The target is a bacterial MORN repeat variant, or possibly one domain of it: MEQSKPEDYVHYHKDGSVWARGQTRDGVPTGYWEWFRRDGVRMRSGYFERGEQVGEWTTYDRNGAIHKVTVIKPGKRS

The starting binder was a 124-residue nanobody (VHH): QVQLQESGGGLVQAGESLRLSCAASGGTSSLNVMGWFRQAPGKEREFVASIDLLDDSTYAMDFVKGRFTISRDNSKNTLYLQMNSLKPEDTAVYYCAASSSPPVGFKERYFNYWGQGTQVTVSS

The site lies mostly on the target's strands, which present aromatic residues (Y9, H11, Y12, W19, W33, W35, W57) alongside M43, R44 and T59. The surrounding loops add P29, F48, H13, Q53 and the basic K14, R37, R38 and R62. Numbering is sequential along each chain, not by an antibody scheme.

All structures and effects on binding here were computed by a structure prediction model, and none was measured. Each step was compared with the baseline, the best design up to that point. The first baseline was the starting nanobody, which the model could not place reliably on the target.

## Step 1: P102Y + V104F

P102Y + V104F reduced predicted binding. Both mutations put aromatic rings into the binder's CDR3, a plausible match for an aromatic surface. However, neither the baseline nor the variant had a dependable placement, so contacts cannot explain the result.

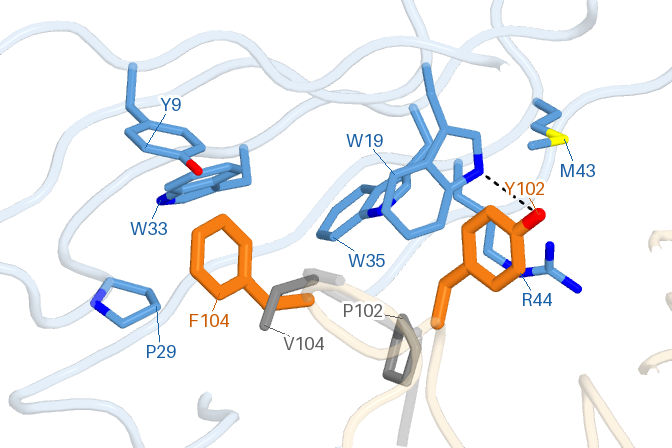
P102Y + V104F near target W19, W33 and W35, with old side chains gray, new ones orange and target residues blue. These views use one predicted model apiece and draw its polar contacts as dashes; the discussion ignores those that don't recur across predictions.

## Step 2: P103R

P103R scored below the baseline. It exchanged a rigid CDR3 proline for a long, flexible, positive side chain. The binding mode remained uncertain, leaving the cause open.

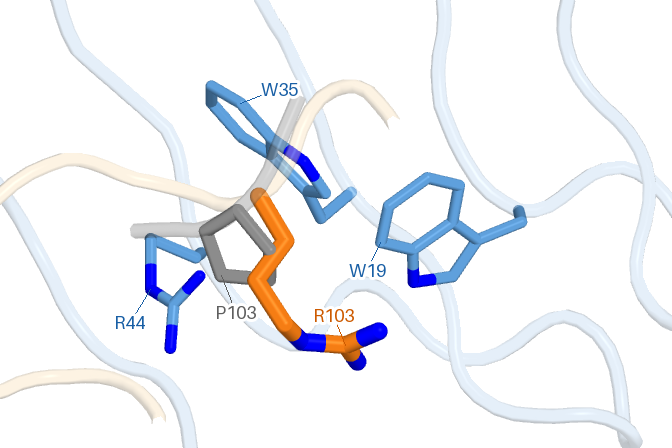
P103R with target W19, W35 and R44.

## Step 3: S57R

With S57R in CDR2, predicted binding was weaker. Extra positive charge may be a poor fit for a site already rich in arginine, but there was still no trustworthy complex to check that against.

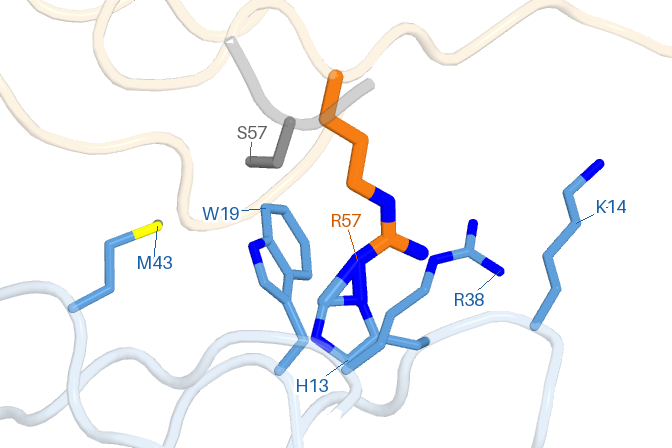
S57R with target H13, K14, R38 and M43.

## Step 4: N32Q + G105D

N32Q + G105D gave a large predicted gain and became the baseline. The nanobody now had a well-defined position. In CDR1, Q32 hydrogen-bonded to target Q53, while in CDR3, D105 hydrogen-bonded to target Y9 and lay against H11.

Glutamine reaches one carbon further than asparagine, and aspartate can accept a bond from a tyrosine hydroxyl. Replacing glycine may also have steadied the loop. Since the mutations arrived together, neither can take the credit alone.

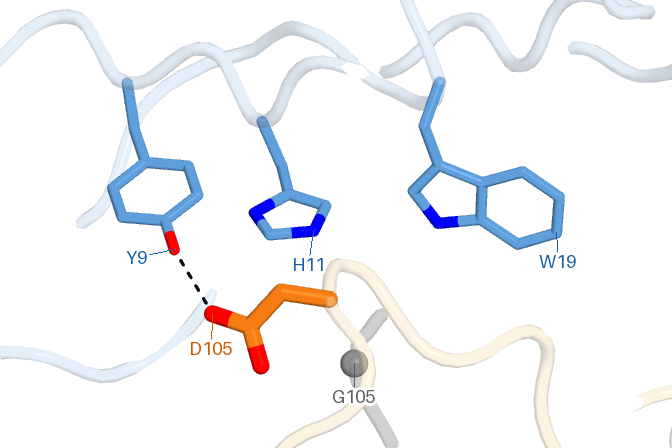
G105D with target Y9, H11 and W19.

## Step 5: F106Y

F106Y underperformed in silico. The CDR3 ring rested on target W19 before and after, but the backbone of binder P103 and V104 lost its hydrogen bonding to that tryptophan. Accommodating the added hydroxyl may have nudged the loop out of alignment.

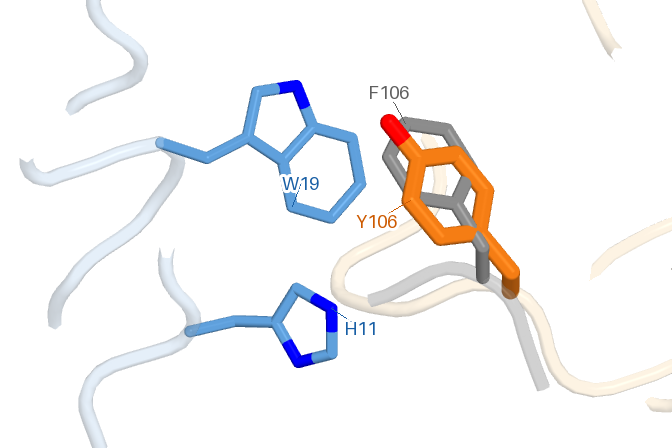
F106Y with target H11 and W19.

## Step 6: P102L

Predicted binding fell sharply with P102L. This CDR3 proline had nestled among target W35, R44, Q53 and W57, and with leucine the model lost track of where the binder sat. Proline offers a compact ring for stacking against tryptophan and also restrains the backbone. Leucine keeps the hydrophobicity, which apparently was not enough.

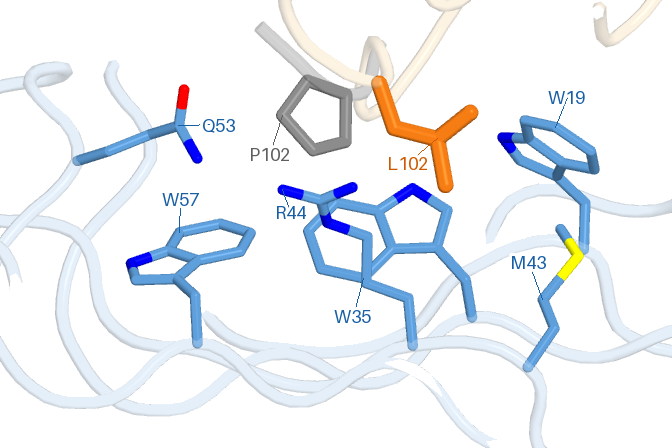
P102L with target W35, R44, Q53 and W57.

## Step 7: Y59I

Y59I produced a predicted loss. In CDR2, Y59 had leaned on target H13 and hydrogen-bonded to the backbone of K14. Isoleucine touched H13 and W19 but could not make that bond, and the backbone bonds from binder P103 and V104 to W19 also disappeared. The new nonpolar contact seems not to have repaid the polar losses.

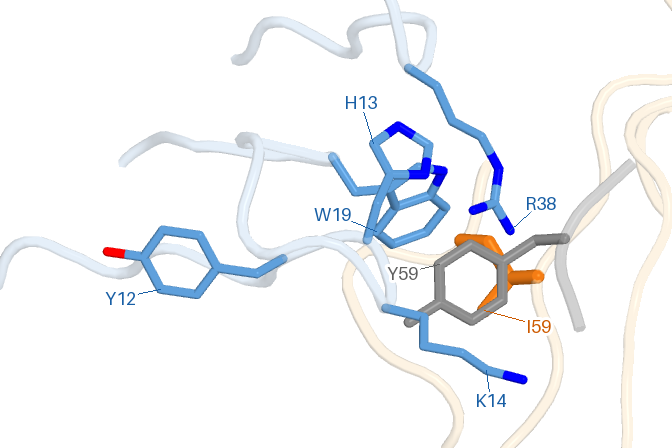
Y59I with target H13, K14 and W19.

## Step 8: D52A + D56L

D52A + D56L scored far below the baseline, and the complex became uncertain. Binder D52 had contacted target M43 and formed a salt bridge with R44, whereas D56 only grazed R62. Losing the salt bridge is the likelier cause, although the pair was not separated and both mutations stripped negative charge from CDR2 beside a basic patch.

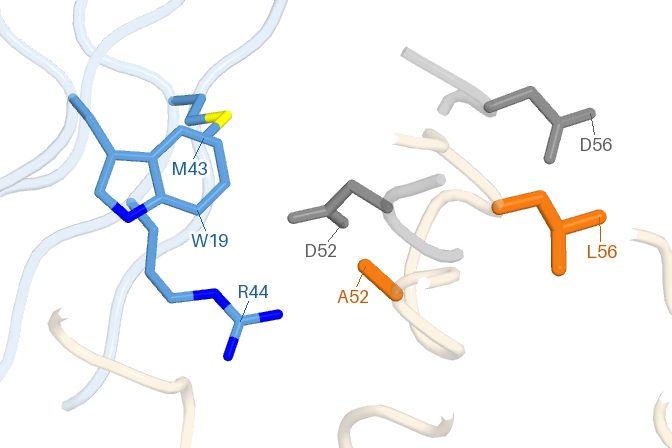
D52A + D56L with target W19, M43 and R44.

## Step 9: P102Y

P102Y, this time alone, made predicted binding much weaker. Proline's fit against target W35, R44, Q53 and W57 gave way to an unresolved placement. With an aromatic ring faring as poorly as leucine, the position appears to need proline's small size, its backbone constraint, or both.

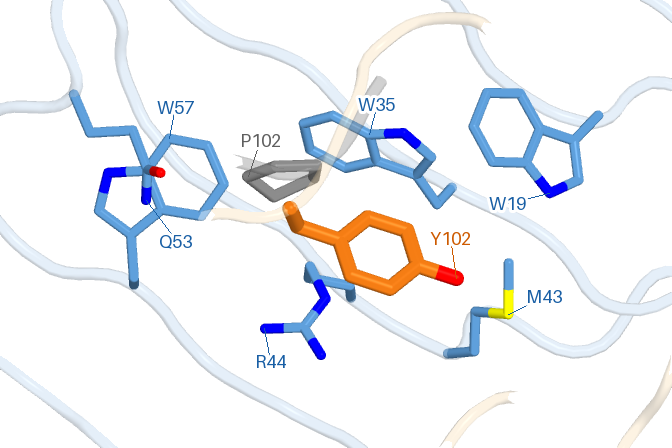
P102Y with target W35, R44, Q53 and W57.

## Step 10: L54I + S57R

L54I + S57R caused a large predicted loss. Binder L54 had sat against target T59, and binder S57 had brushed M43 and R62. No reliable arrangement survived these CDR2 mutations. An arginine near R62 could be repelled, in keeping with step 3, but isoleucine's branching close to the backbone may also have disturbed the loop.

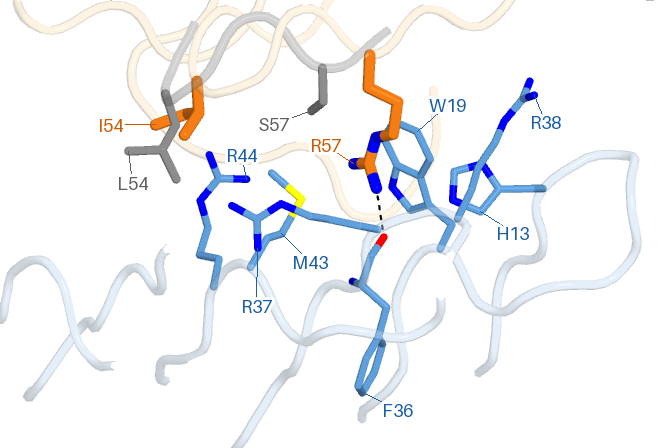
L54I + S57R with target R37, R38, M43 and R44.

## Step 11: S101H + P103F

S101H + P103F underperformed badly in silico, leaving the binder without a settled position. S101 had made only glancing contact with target Q53, but the backbone of P103 had hydrogen-bonded to W19 and W35. Proline probably held that stretch of CDR3 in shape for those bonds. Crowding from the histidine cannot be excluded.

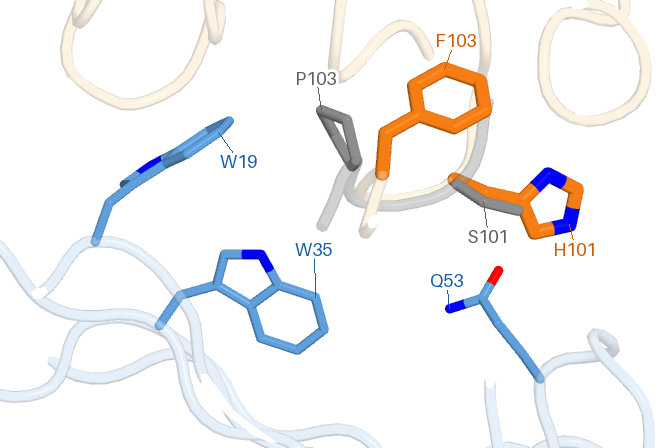
S101H + P103F with target W19, W35 and Q53.

## Step 12: L54P + S100G

Predicted binding was greatly reduced by L54P + S100G. Binder L54 had contacted target T59 and S100 had skimmed Q53, but the variant could not be placed with confidence. Proline might have bent CDR2 next to the salt-bridging D52, and glycine might have loosened CDR3. This step alone could not distinguish the two.

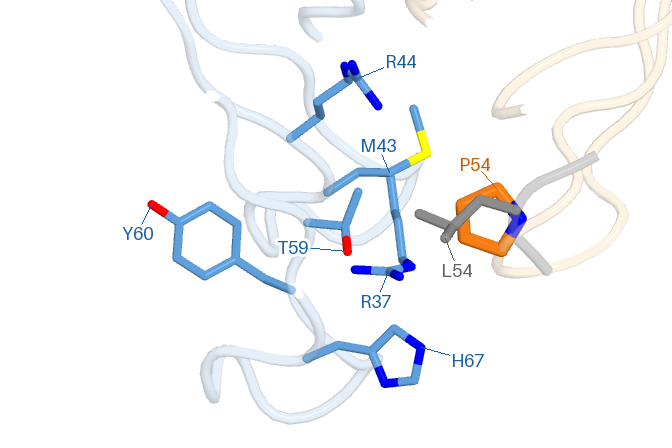
L54P with target R37, M43, R44 and T59.

## Step 13: Y59Q

Y59Q improved predicted binding and was carried forward. Tyrosine's ring contact with target H13 and its bond to the K14 backbone were replaced by a hydrogen bond from glutamine to H13. The backbone of neighboring binder T58 also gained a bond to target R38.

Together with Y59I, this suggests that the position benefits more from hydrogen bonding than from bulk. The slimmer amide may have let CDR2 settle more comfortably.

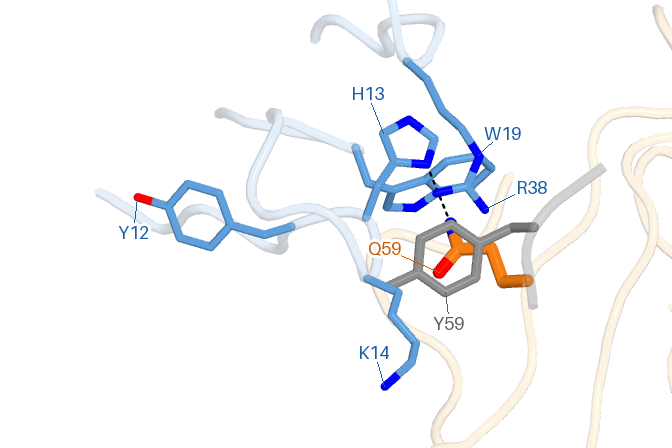
Y59Q with target H13, K14 and R38.

## Step 14: Q59L + F106Y

With Q59L + F106Y, predicted binding dropped steeply and the binding mode became unclear. Leucine could not replace the hydrogen bond from binder Q59 to target H13, and tyrosine altered a ring that had rested on H11 and W19. A nonpolar residue at 59 and tyrosine at 106 had each been unfavorable earlier, so both may have contributed.

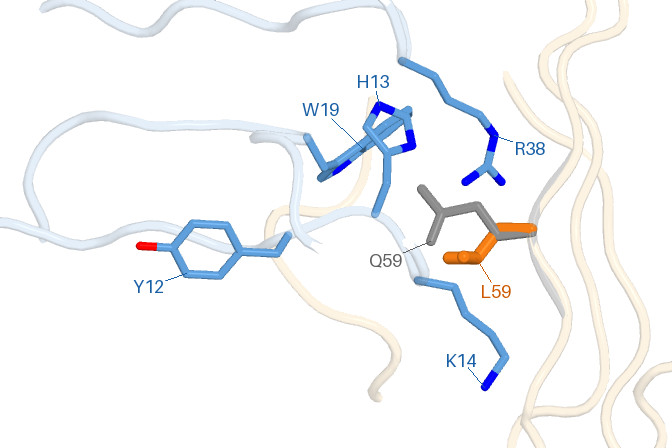
Q59L, laid onto the earlier design's pose, with target H13, K14 and R38.

## Step 15: P102L

P102L, repeated on the baseline carrying Q59, again scored far lower. The proline had still been seated among target W35, R44, Q53 and W57, and leucine again left the complex undefined. The gain in CDR2 evidently could not make up for disturbing this part of CDR3.

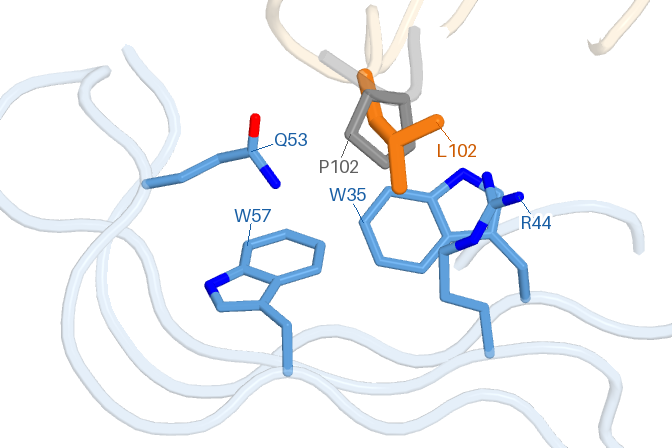
P102L with target W35, R44, Q53 and W57.

## Step 16: D105P

D105P weakened predicted binding. Aspartate had bonded to target Y9 and touched H11, whereas proline kept no consistent contact and the binder shifted. In CDR2, D55 took over the M43 contact from D52, but lost its salt bridge to R37 and its backbone bond to R62. A backbone constraint in one loop thus appears to have unsettled another.

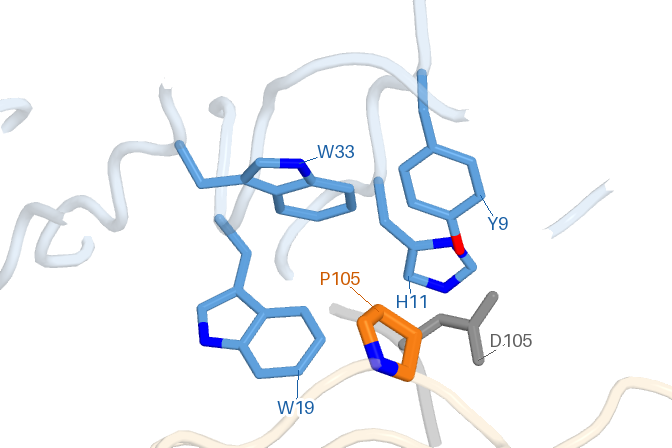
D105P with target Y9, H11 and W19.

## Step 17: V104T + D105P

V104T + D105P scored below the baseline. Binder V104 had contacted target P29, W33 and F48, with its backbone bonded to W19. Threonine, similar in shape but more polar, kept only F48. P105 touched Y9 without aspartate's hydrogen bond or H11 contact.

The CDR2 contacts rearranged as in step 16, and new interactions of binder Q59 with the Y12 backbone and P103 with W19 did not compensate. Because D105P was unfavorable alone, threonine's share of the loss is uncertain.

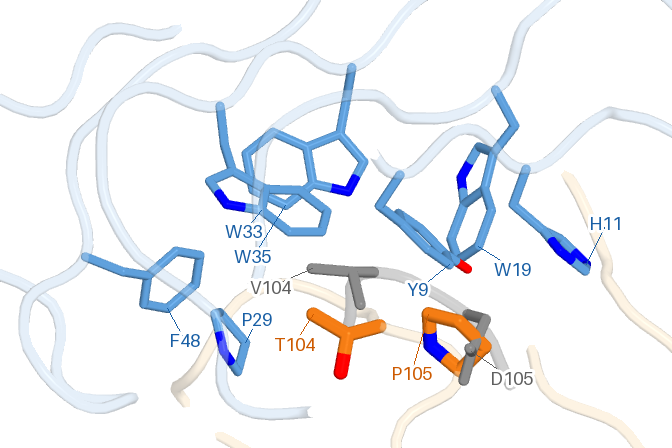
V104T + D105P with target Y9, P29, W33 and F48.

## Step 18: S100G + D105S

S100G + D105S left predicted binding essentially unchanged, and the baseline was kept. Glycine grazed target Q53 as serine had, while S105 retained the H11 contact but not the bond to Y9. Backbone bonds from binder D55 to R62 and V104 to W19 were also lost.

The Y9 bond therefore looks dispensable, so the trouble with P105 more likely came from backbone geometry. Tolerance of G100 here also points toward L54P as the problem in step 12.

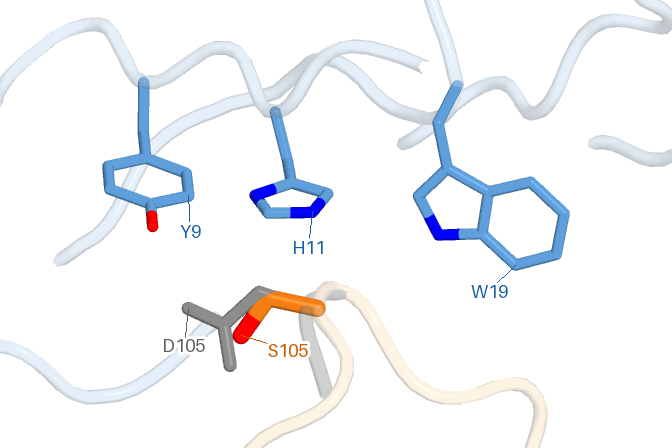
D105S with target Y9, H11 and W19.

## Step 19: V104I + Y110W

V104I + Y110W outperformed the baseline in silico and was kept. Isoleucine held on to target P29 and W33 and reached Y9, while giving up F48 and the backbone bond to W19. Further along CDR3, tryptophan lay against P29 as tyrosine had, and in CDR2, L54 gained contact with R44.

Both larger side chains may cover the nonpolar patch around P29 more fully, though their separate effects are unknown.

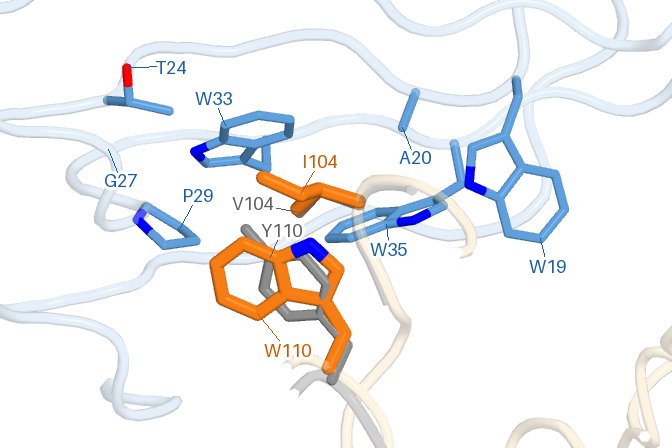
V104I + Y110W with target W19, P29 and W33.

## The best design

The best design combined N32Q + Y59Q + V104I + G105D + Y110W. Its predicted binding was far stronger than that of the starting nanobody, and its interface was modelled with confidence.

Final sequence: QVQLQESGGGLVQAGESLRLSCAASGGTSSLQVMGWFRQAPGKEREFVASIDLLDDSTQAMDFVKGRFTISRDNSKNTLYLQMNSLKPEDTAVYYCAASSSPPIDFKERWFNYWGQGTQVTVSS

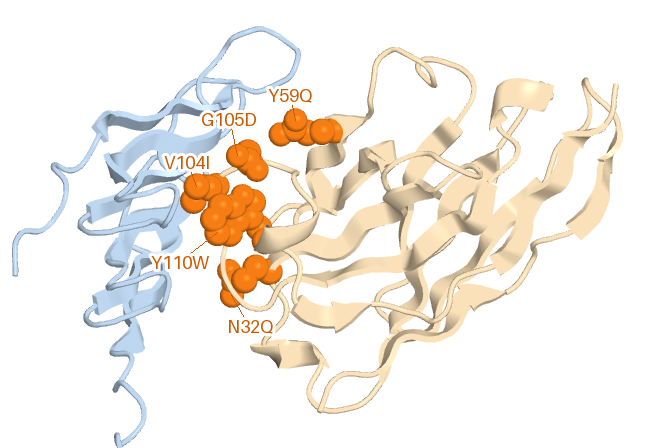
The final complex, with the target pale blue, the binder pale orange and side chains that differ from the start as orange spheres.

## What the predictions favor for this target

On the aromatic face, the predictions favor a CDR3 that keeps its prolines. Binder P102 fitted against target W35, R44 and W57, and the P103 backbone bonded to W19 and W35. Every variant replacing either scored lower, with the clearest evidence at 102. Beyond them, the preferred residues were an aliphatic side chain at 104 and a large aromatic at 110 around target P29, and phenylalanine at 106 against H11 and W19. Position 105 accepted aspartate or, alongside S100G, serine.

The basic side of the site appears to want an acidic CDR2. In the final model, binder D52 paired with target R44 and D55 with R37 and R62, while L54 lay against M43, R44 and T59. Glutamine was the best residue tried at 59, bonding to H13.

Supporting hydrogen bonds ran from binder Q32 to target R44, in place of its earlier partner Q53, and from binder R109 to the G27 backbone. Framework D62 formed a salt bridge with target K14, although binder K65 put a like charge nearby. The contributions of these contacts were not isolated.

The predictions argue against bulkier residues at 102 or 103, proline at 105 and probably 54, tyrosine at 106, aliphatic residues at 59, and making CDR2 more positive.